The target was a ubiquitin-hydrolase Zn-finger-containing protein from Bradyrhizobium, possibly a single domain of it: MRSVGEAPMKSERDGINPAVKPSGTGCVDCMASGRWWFHLRRCAACGYIGCCDSSPNQHASKHYAATGHPVITSFEPGEHWFYDYRTEQPFAGPKLHPPHAHPPEQPVPGPAGAVPSNWQTLIRG

The starting binder was a nanobody (VHH): QVQLVESGGGLVQAGGSLRLSCAVSGRISLNDNMGWFRQAPGKEREFVATIMSFIGRTLYADSVKGRFTISRDTAKNMVFLQMNSLKIEDTALYYCAVQLARGIYSVIDDKEYNYWGQGTQVTVSS

Predicted starting complex, target first:
């Protein structure tokens, strides 16, 4: 039995552009404002890299609210999932333009030097 | 390597409440999903609720929405299921389960969960 949105590939859904490169290796808006992130998400439509909902600033969800781009994927090494904000379900999506993750040596949380020592108490969720 | 132990089950009157606990030992990631499933006699195991830690959101089966609340205490490595307004049809063996955040295609399919507890019985009487 498979969940809602069980189609094995989501290349036919709105919000996925396989040709678009990720914007960089860190959360765009965190870097612009001197803030920090826990985990990173990639907008499947435009390549925007934003911080996850467990992060203080939740830039990936704010990007969805601002743009309507409904699909994100993990930008964490070793994670292979897509998430659709409209259905609130994960699904298997197509291969996107590399890179598929931030470098494995990049600090989590990040960026280096911006992460408070008590960051574990500041994670939402 | 990962062990799950449920507790808090028992006999309760319809309309009552119970809180289930799940103690997790061994190594799991903050990004791994944790959920509850249940199985009534003669029925297939069904999804109840999950904390989708990989995305930072929760999901509930329609049959329990508004009555059950899942929560996690990361410091104590515990997951809870608060069950309110209990009904006779909630009678079941309740399992805690962990889904590793490697490849996730479904959070409601029990075949996609990697580690399971032994279950705790909830019996709702009229």
């Amino acid at each position: 039995m498979r969940s809602v949105g069980e189609a094995p590939m989501k290349s036919e859904r709105d919000g996925i552009n396989p040709a678009v490169k990720p914007s960089g290796t860190g959360c765009v808006d965190c870097m612009a404002s001197g803030r920090w992130w826990f985990h990173l998400r990639r907008c499947a439509a435009c390549g925007y890299i934003g911080c996850c909902d467990s992060s203080p600033n939740q830039h990936a969800s704010k990007h969805y609210a601002a743009t309507g781009h409904p699909v994100i994927t993990s930008f964490e090494p070793g994670e292979h999932w897509f998430y659709d904000y409209r259905t609130e379900q994960p699904f298997a999506g197509p291969k996107l333009h590399p890179p598929h993750a931030h470098p494995p040596e990049q600090p989590v949380p990040g960026p280096a030097g911006a992460v408070p020592s008590n960051w574990q108490t500041l994670i939402r969720g | 390597q990962v062990q799950l132990v449920e507790s808090g089950g028992g006999l309760v009157q319809a309309g009552g409440s119970l809180r289930l606990s799940c103690a997790v030992s061994g190594r799991i990631s903050l990004n791994d999903n944790m959920g509850w499933f249940r199985q009534a006699p003669g029925k297939e195991r069904e999804f109840v609720a999950t904390i989708m830690s990989f995305i930072g959101r929760t999901l509930y089966a329609d049959s329990v929405k508004g009555r059950f609340t899942i929560s996690r205490d990361t410091a104590k490595n515990m997951v809870f299921l608060q069950m309110n307004s209990l009904k006779i049809e909630d009678t079941a063996l309740y399992y805690c389960a962990v889904q590793l955040a490697r490849g996730i295609y479904s959070v409601i399919d029990d075949k996609e969960y990697n580690y399971w507890g032994q279950g705790t019985q909830v019996t709702v009487s009229s």

The site combined target strand residues, including Arg41, Trp81, Tyr83 and Pro90, with loop residues such as Phe38, Asp53 and Glu79. The nanobody's CDR1 met Phe38 and Glu79, CDR2 lay against the strands, and CDR3 reached Trp81, Pro90 and Ala92. All structures and binding effects described here were computed, not measured. Residues are numbered sequentially along each chain, without an antibody numbering scheme. Every replacement was made in the binder, on the best design so far, termed the parent sequence.

The first variant, Phe54→Tyr/Ile55→Val, altered CDR2. Phe54 packed against the target's Trp81 and Pro90 and hydrogen-bonded through its backbone to Arg41, while Ile55 contacted Trp81 and Tyr83. Upon these replacements, the complex was predicted to form far less readily. No reliable pose emerged. An added hydroxyl or a shorter aliphatic side chain may have disturbed the packing, but the two could not be separated.

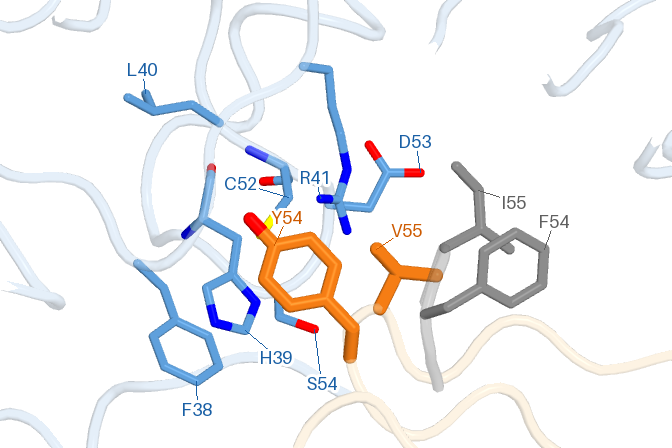
Phe54→Tyr/Ile55→Val laid onto the parent pose near target Phe38, Arg41 and Asp53, with old side chains gray, new ones orange and target residues blue. These views use one predicted model apiece and draw its polar contacts as dashes; the text goes by what most predictions agree on, which may be fewer bonds.

In Arg57→Lys/Asn114→Asp, the CDR2 arginine had formed a salt bridge with target Asp53, hydrogen-bonded to Ser61 and packed against Tyr83 and Tyr85; Asn114 in CDR3 had no persistent contact. The modelled variant looked like neither a better nor a worse binder than the parent sequence, which was retained. Lys57 kept only the Tyr83 contact and Asp114 made none, suggesting that the arginine's polar interactions contributed little.

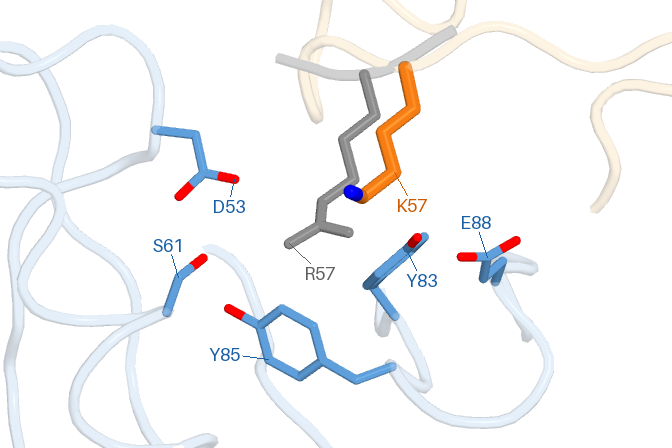
Arg57→Lys beside target Asp53, Ser61, Tyr83 and Tyr85.

Gly56→Leu added a side chain where CDR2 had only grazed the target's Asp53 and Ser54. This variant was predicted to bind more tightly and became the parent sequence. Leu56 packed against Asp53, Arg124 and Gly125, probably filling space that glycine had left empty. The binder's Phe54 and Ala101 gained contacts with Tyr83 and Glu79, respectively, and Ile104 a backbone hydrogen bond to His80. Meanwhile Ile55 lost Trp81, and Arg57 lost Ser61 and Tyr83.

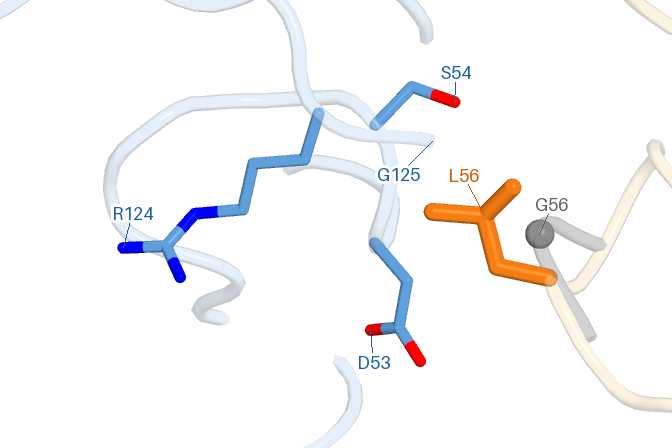
Gly56→Leu among target Asp53, Ser54, Arg124 and Gly125.

Phe54→Ala/Leu56→Arg exchanged both that leucine and the ring lying against the target's Trp81, Tyr83 and Pro90. The pair severely hurt predicted binding, and no credible complex was obtained. Alanine presumably left a cavity, while arginine may have been repelled by target Arg124 despite the nearby Asp53.

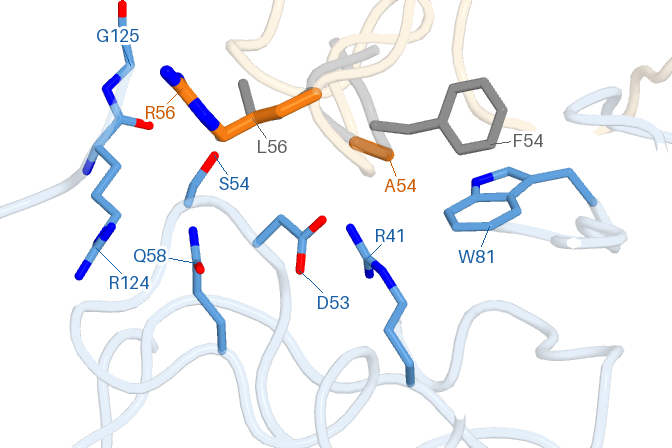
Phe54→Ala/Leu56→Arg with target Arg41, Asp53, Trp81 and Arg124.

Ile55→Thr/Ile104→Leu involved two isoleucines, the first touching target Tyr83 and the second, in CDR3, packing against Trp81 and Pro90 while pairing its backbone with His80. Introducing these replacements gave much looser predicted binding, with no dependable pose. Threonine's polarity or leucine's different branching could have spoiled the fit to these rings.

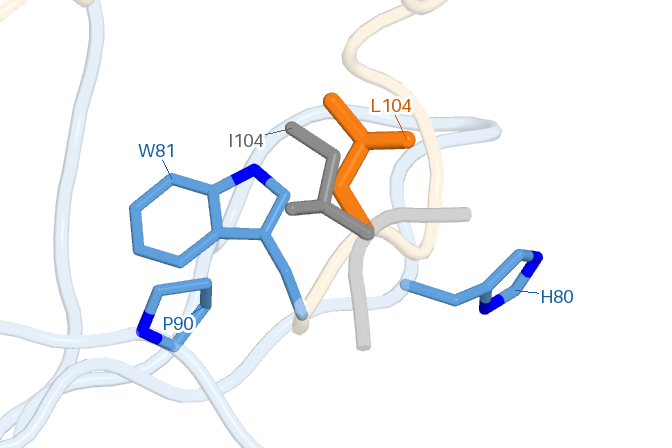
Ile104→Leu laid onto the parent pose near target His80, Trp81 and Pro90.

Ile104→Leu/Ser106→Arg combined the same leucine with a change at a CDR3 serine that lightly touched target Pro90. With both applied, predicted binding was reduced. Leu104 kept Trp81 but lost Pro90 and the His80 hydrogen bond, the binder's Arg102 also lost its backbone bond to His80, and Arg106 found no stable partner. Isoleucine's β-branched shape may have suited this spot better. The milder decline hinted that Thr55 had added to the preceding loss.

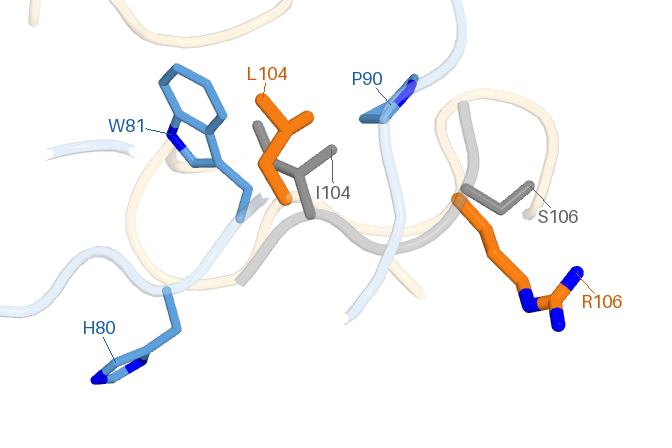
Ile104→Leu/Ser106→Arg beside target His80, Trp81 and Pro90.

Phe54→Val/Ala101→Ile shrank the residue against the target's Trp81, Tyr83 and Pro90 and enlarged a CDR3 residue touching Glu79. The complex was predicted to form much less readily, and its geometry was uncertain. Valine probably could not cover the ring's surface, and isoleucine may have crowded Glu79.

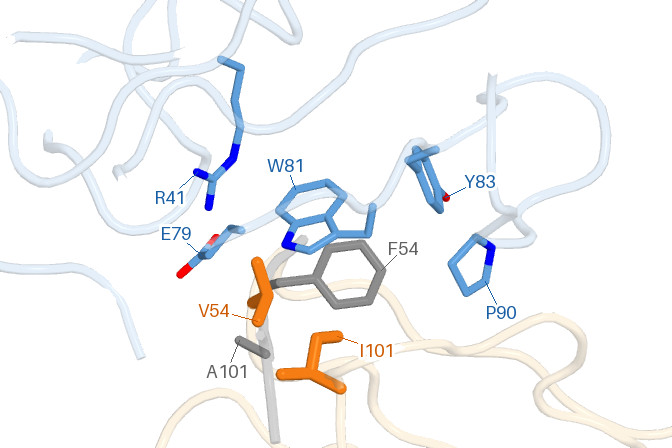
Phe54→Val/Ala101→Ile with target Glu79, Trp81, Tyr83 and Pro90.

In Asn31→Thr/Ile55→Leu/Leu59→Asp, the CDR1 asparagine had hydrogen-bonded to target His39 and Glu79, Ile55 had packed against Tyr83, and Leu59 in CDR2 had brushed Gln89. The modelled variant looked like a far worse binder than the parent sequence. Without a trustworthy pose, lost hydrogen bonds, altered packing and the added charge all remained possible causes.

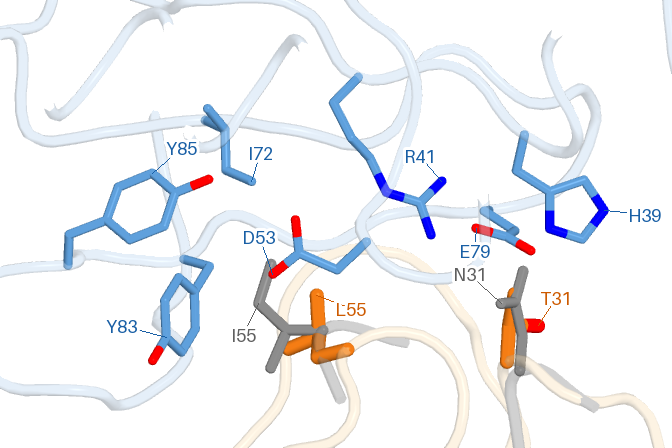
Asn31→Thr/Ile55→Leu laid onto the parent pose near target His39, Glu79 and Tyr83.

Asn31→Asp/Tyr105→Val changed the same hydrogen-bonding asparagine and a CDR3 tyrosine resting on target Ala92. The variant was predicted to bind more tightly, and both replacements were carried forward. Asp31 kept the His39 hydrogen bond, packed against His39 and Glu79, and formed a salt bridge with Arg41, while Val105 still touched Ala92. The salt bridge plausibly outweighed repulsion from Glu79, although valine's share was unknown.

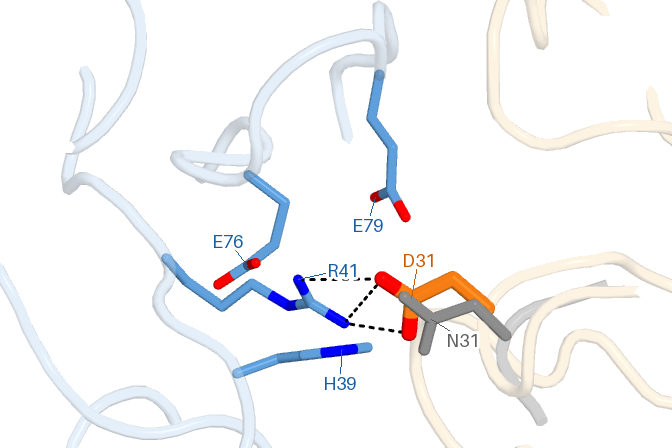
Asn31→Asp among target His39, Arg41, Glu76 and Glu79.

Ile55→Leu/Ala101→Gly/Ile104→Gln concerned residues that packed, respectively, against the target's Tyr83 and Tyr85, Glu79, and Trp81 and Pro90; the latter two also made backbone hydrogen bonds to His80. The combination greatly harmed predicted binding and gave no reliable pose. Glycine may have loosened CDR3, glutamine may have been too polar for Trp81, and Leu55 could also have contributed.

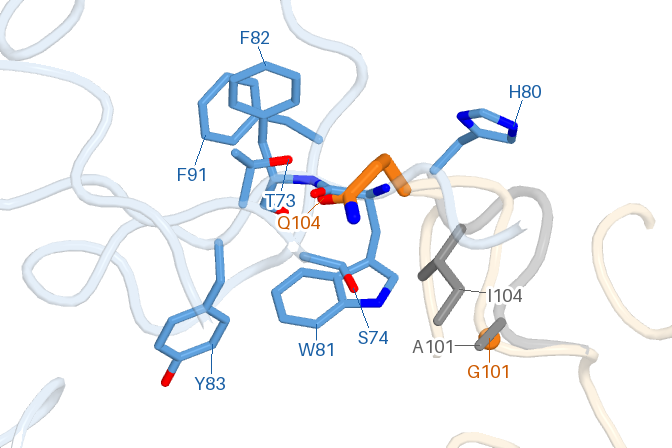
Ala101→Gly/Ile104→Gln laid onto the parent pose near target His80, Trp81 and Phe91.

Ile55→Val/Ser106→Ala trimmed one residue against target Tyr83 and Tyr85 and another at the edge of Pro90. Predicted binding held steady, and the parent sequence was kept. Val55 retained Tyr83 and Ala106 still skimmed Pro90, although the binder's Asp31, Ile104 and Val105 lost contacts with Glu79, His80 and Ala92, respectively. Valine, hydrophobic and β-branched like isoleucine, appeared tolerable, casting suspicion on Tyr54 in the first variant.

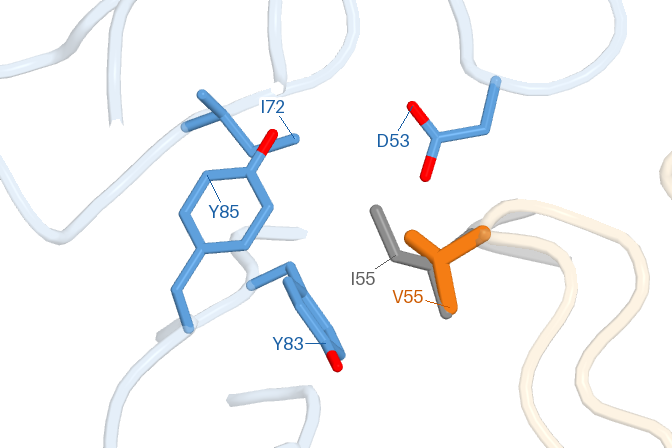
Ile55→Val beside target Asp53, Ile72, Tyr83 and Tyr85.

Phe54→Tyr/Ile55→Val/Leu59→Tyr revisited the CDR2 pair lying on the target's Trp81, Tyr83, Tyr85 and Pro90, together with the leucine near Gln89. With these applied, predicted binding was sharply reduced and no pose could be trusted. Since Val55 had been tolerated, Tyr54 was the likeliest cause, perhaps because its hydroxyl could not be accommodated.

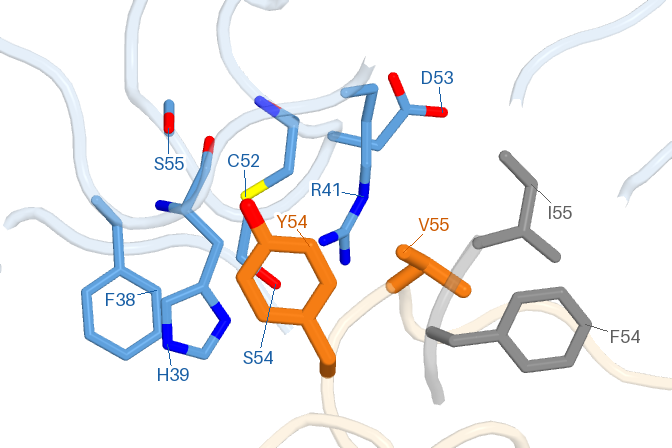
Phe54→Tyr/Ile55→Val laid onto the parent pose near target Phe38, Arg41 and Asp53.

In Leu30→Tyr/Arg102→Ser, the CDR1 leucine had packed against target Phe38, and the CDR3 arginine had paired its backbone with His80. Upon replacement, the complex was predicted to form more readily, and this variant became the parent sequence. Tyr30 reached Ile123 as well as Phe38. Ser102 only grazed Gly78, Glu79 and His80, and the binder's Ile104 lost its His80 hydrogen bond, so the broader aromatic packing was the more plausible source of the gain.

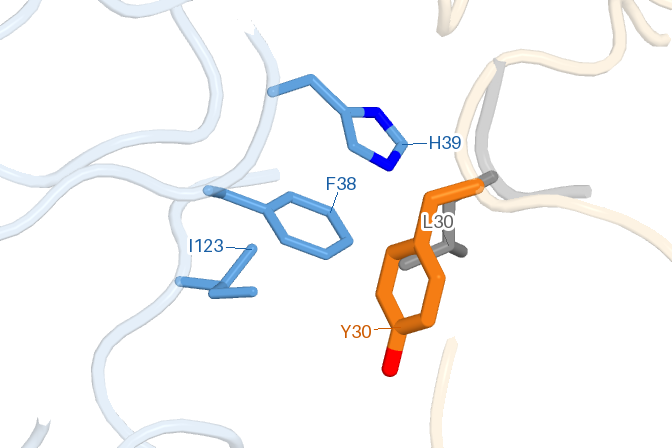
Leu30→Tyr with target Phe38, His39 and Ile123.

Asp31→Leu/Phe54→Leu removed the carboxylate engaging the target's His39 and Arg41 and the ring against Trp81, Tyr83 and Pro90. In the model, this looked like a much poorer binder, with no well-supported pose. Leucine offers neither a charge nor a flat aromatic face, and either loss might have been responsible.

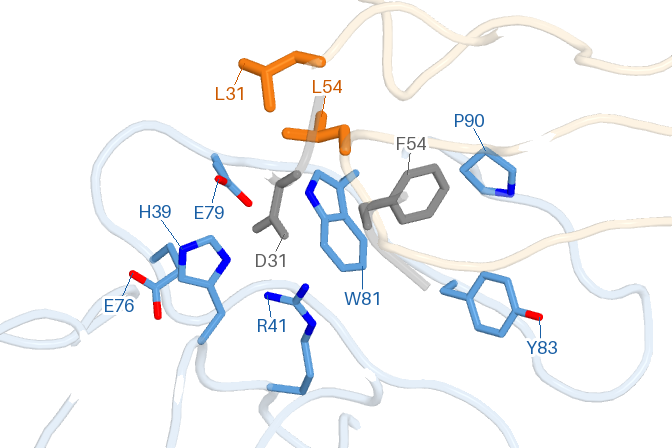
Asp31→Leu/Phe54→Leu with target His39, Arg41, Trp81 and Tyr83.

In Leu56→Val/Ser102→Arg/Gly103→Lys, the leucine had packed against target Asp53, Arg124 and Gly125, the serine had skimmed Gly78 to His80, and the CDR3 glycine had no lasting contact. The variant was predicted to bind more tightly, and all three replacements were adopted. Val56 packed against Asp53, Ser54 and Gly125, while Lys103 brushed His80. The binder's Ala101, Arg102 and Ile104 all regained backbone hydrogen bonds to His80. A better-ordered CDR3 may explain the gain, though no replacement could be credited individually.

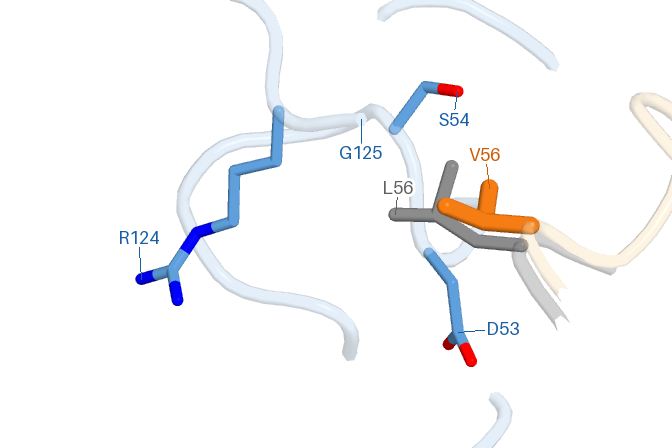
Leu56→Val among target Asp53, Ser54, Arg124 and Gly125.

Ser29→Asp/Asp31→Asn shifted a negative charge along CDR1, from the residue salt-bridged to target Arg41 to one that grazed Glu79. This hurt predicted binding. Asn31 hydrogen-bonded to His39, Arg41 and Glu79 but could not form the salt bridge, Asp29 made no consistent contact, and the binder's Ala101 lost its His80 bond. The result fitted a preference for charge at position 31, although Asp29 may also have been repelled by Glu79.

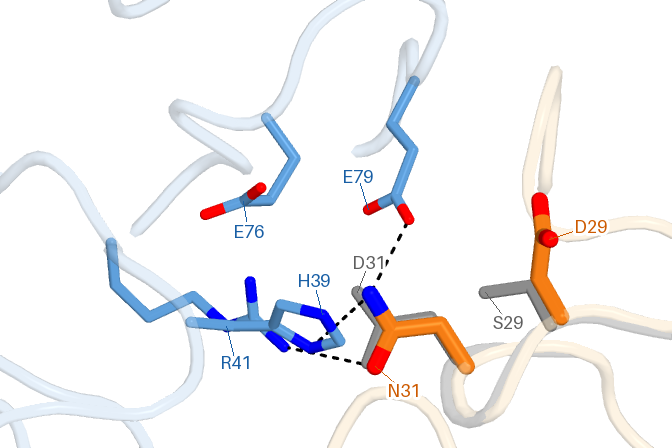
Ser29→Asp/Asp31→Asn near target His39, Arg41, Glu76 and Glu79.

Phe54→Val/Val56→His/Leu59→Gln altered the ring on the target's Trp81, Tyr83 and Pro90, the valine against Asp53, Ser54 and Gly125, and the leucine near Gln89. Introducing them gave far looser predicted binding. His56 hydrogen-bonded to the backbone of Arg124 and Gly125, and Gln59 to Gln89, but Val54, while keeping Arg41 and Trp81, lost Tyr83 and Pro90. The new polar bonds apparently could not compensate for the missing aromatic packing.

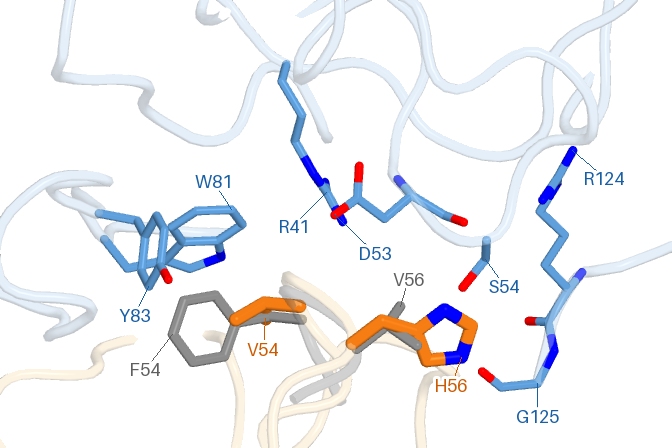
Phe54→Val/Val56→His with target Trp81, Tyr83, Arg124 and Gly125.

Phe54→Lys/Lys103→Ile replaced the same ring and the lysine that lightly touched target His80. With both applied, predicted binding was greatly reduced. Lys54 kept the backbone bond to Arg41 and packed against Glu79 and Trp81, while Ile103 had no stable contact. The binder shifted: its Met52 and Ile55 met Pro90 and its Arg57 met Tyr83, but Tyr30 left Phe38 and Ile123, and Asp31 lost its His39 hydrogen bond. A flexible, charged chain probably could not anchor the interface as the ring had.

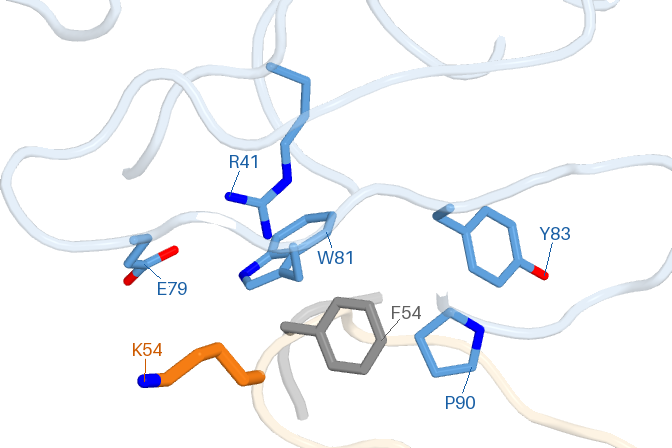
Phe54→Lys among target Arg41, Glu79, Trp81, Tyr83 and Pro90.

The best design was therefore the Leu56→Val/Ser102→Arg/Gly103→Lys variant. It differed from the start by Leu30→Tyr/Asn31→Asp/Gly56→Val/Gly103→Lys/Tyr105→Val, had a confidently modelled interface, and was predicted to bind far better.

Its sequence was: QVQLVESGGGLVQAGGSLRLSCAVSGRISYDDNMGWFRQAPGKEREFVATIMSFIVRTLYADSVKGRFTISRDTAKNMVFLQMNSLKIEDTALYYCAVQLARKIVSVIDDKEYNYWGQGTQVTVSS

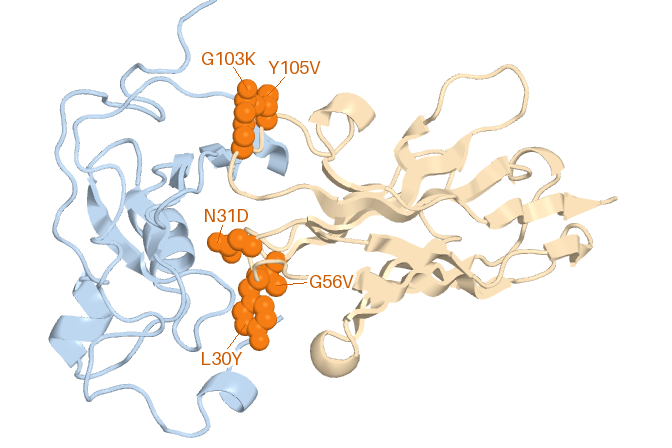
The final complex, with the target pale blue, the binder pale orange and side chains differing from the start as orange spheres.

Overall, the predictions favored phenylalanine at binder position 54 against the target's Trp81, Tyr83 and Pro90. Every variant lacking it fared far worse, although each also carried other replacements. They further favored a β-branched hydrophobic residue at 55 on Tyr83, valine or leucine at 56 against Asp53 and Gly125, and isoleucine at 104 on Trp81 and Pro90, with a small Ala101 and the CDR3 backbone paired to His80. In CDR1, the preferred designs placed tyrosine at 30 across Phe38 and Ile123, and aspartate at 31 beside His39 and Arg41. Positions 57, 105 and 114 appeared more permissive. The predictions argued against exchanging the hydrophobic residues at 54, 55 and 104 for polar ones, against leucine even as a substitute for isoleucine, and against trading central packing for peripheral hydrogen bonds.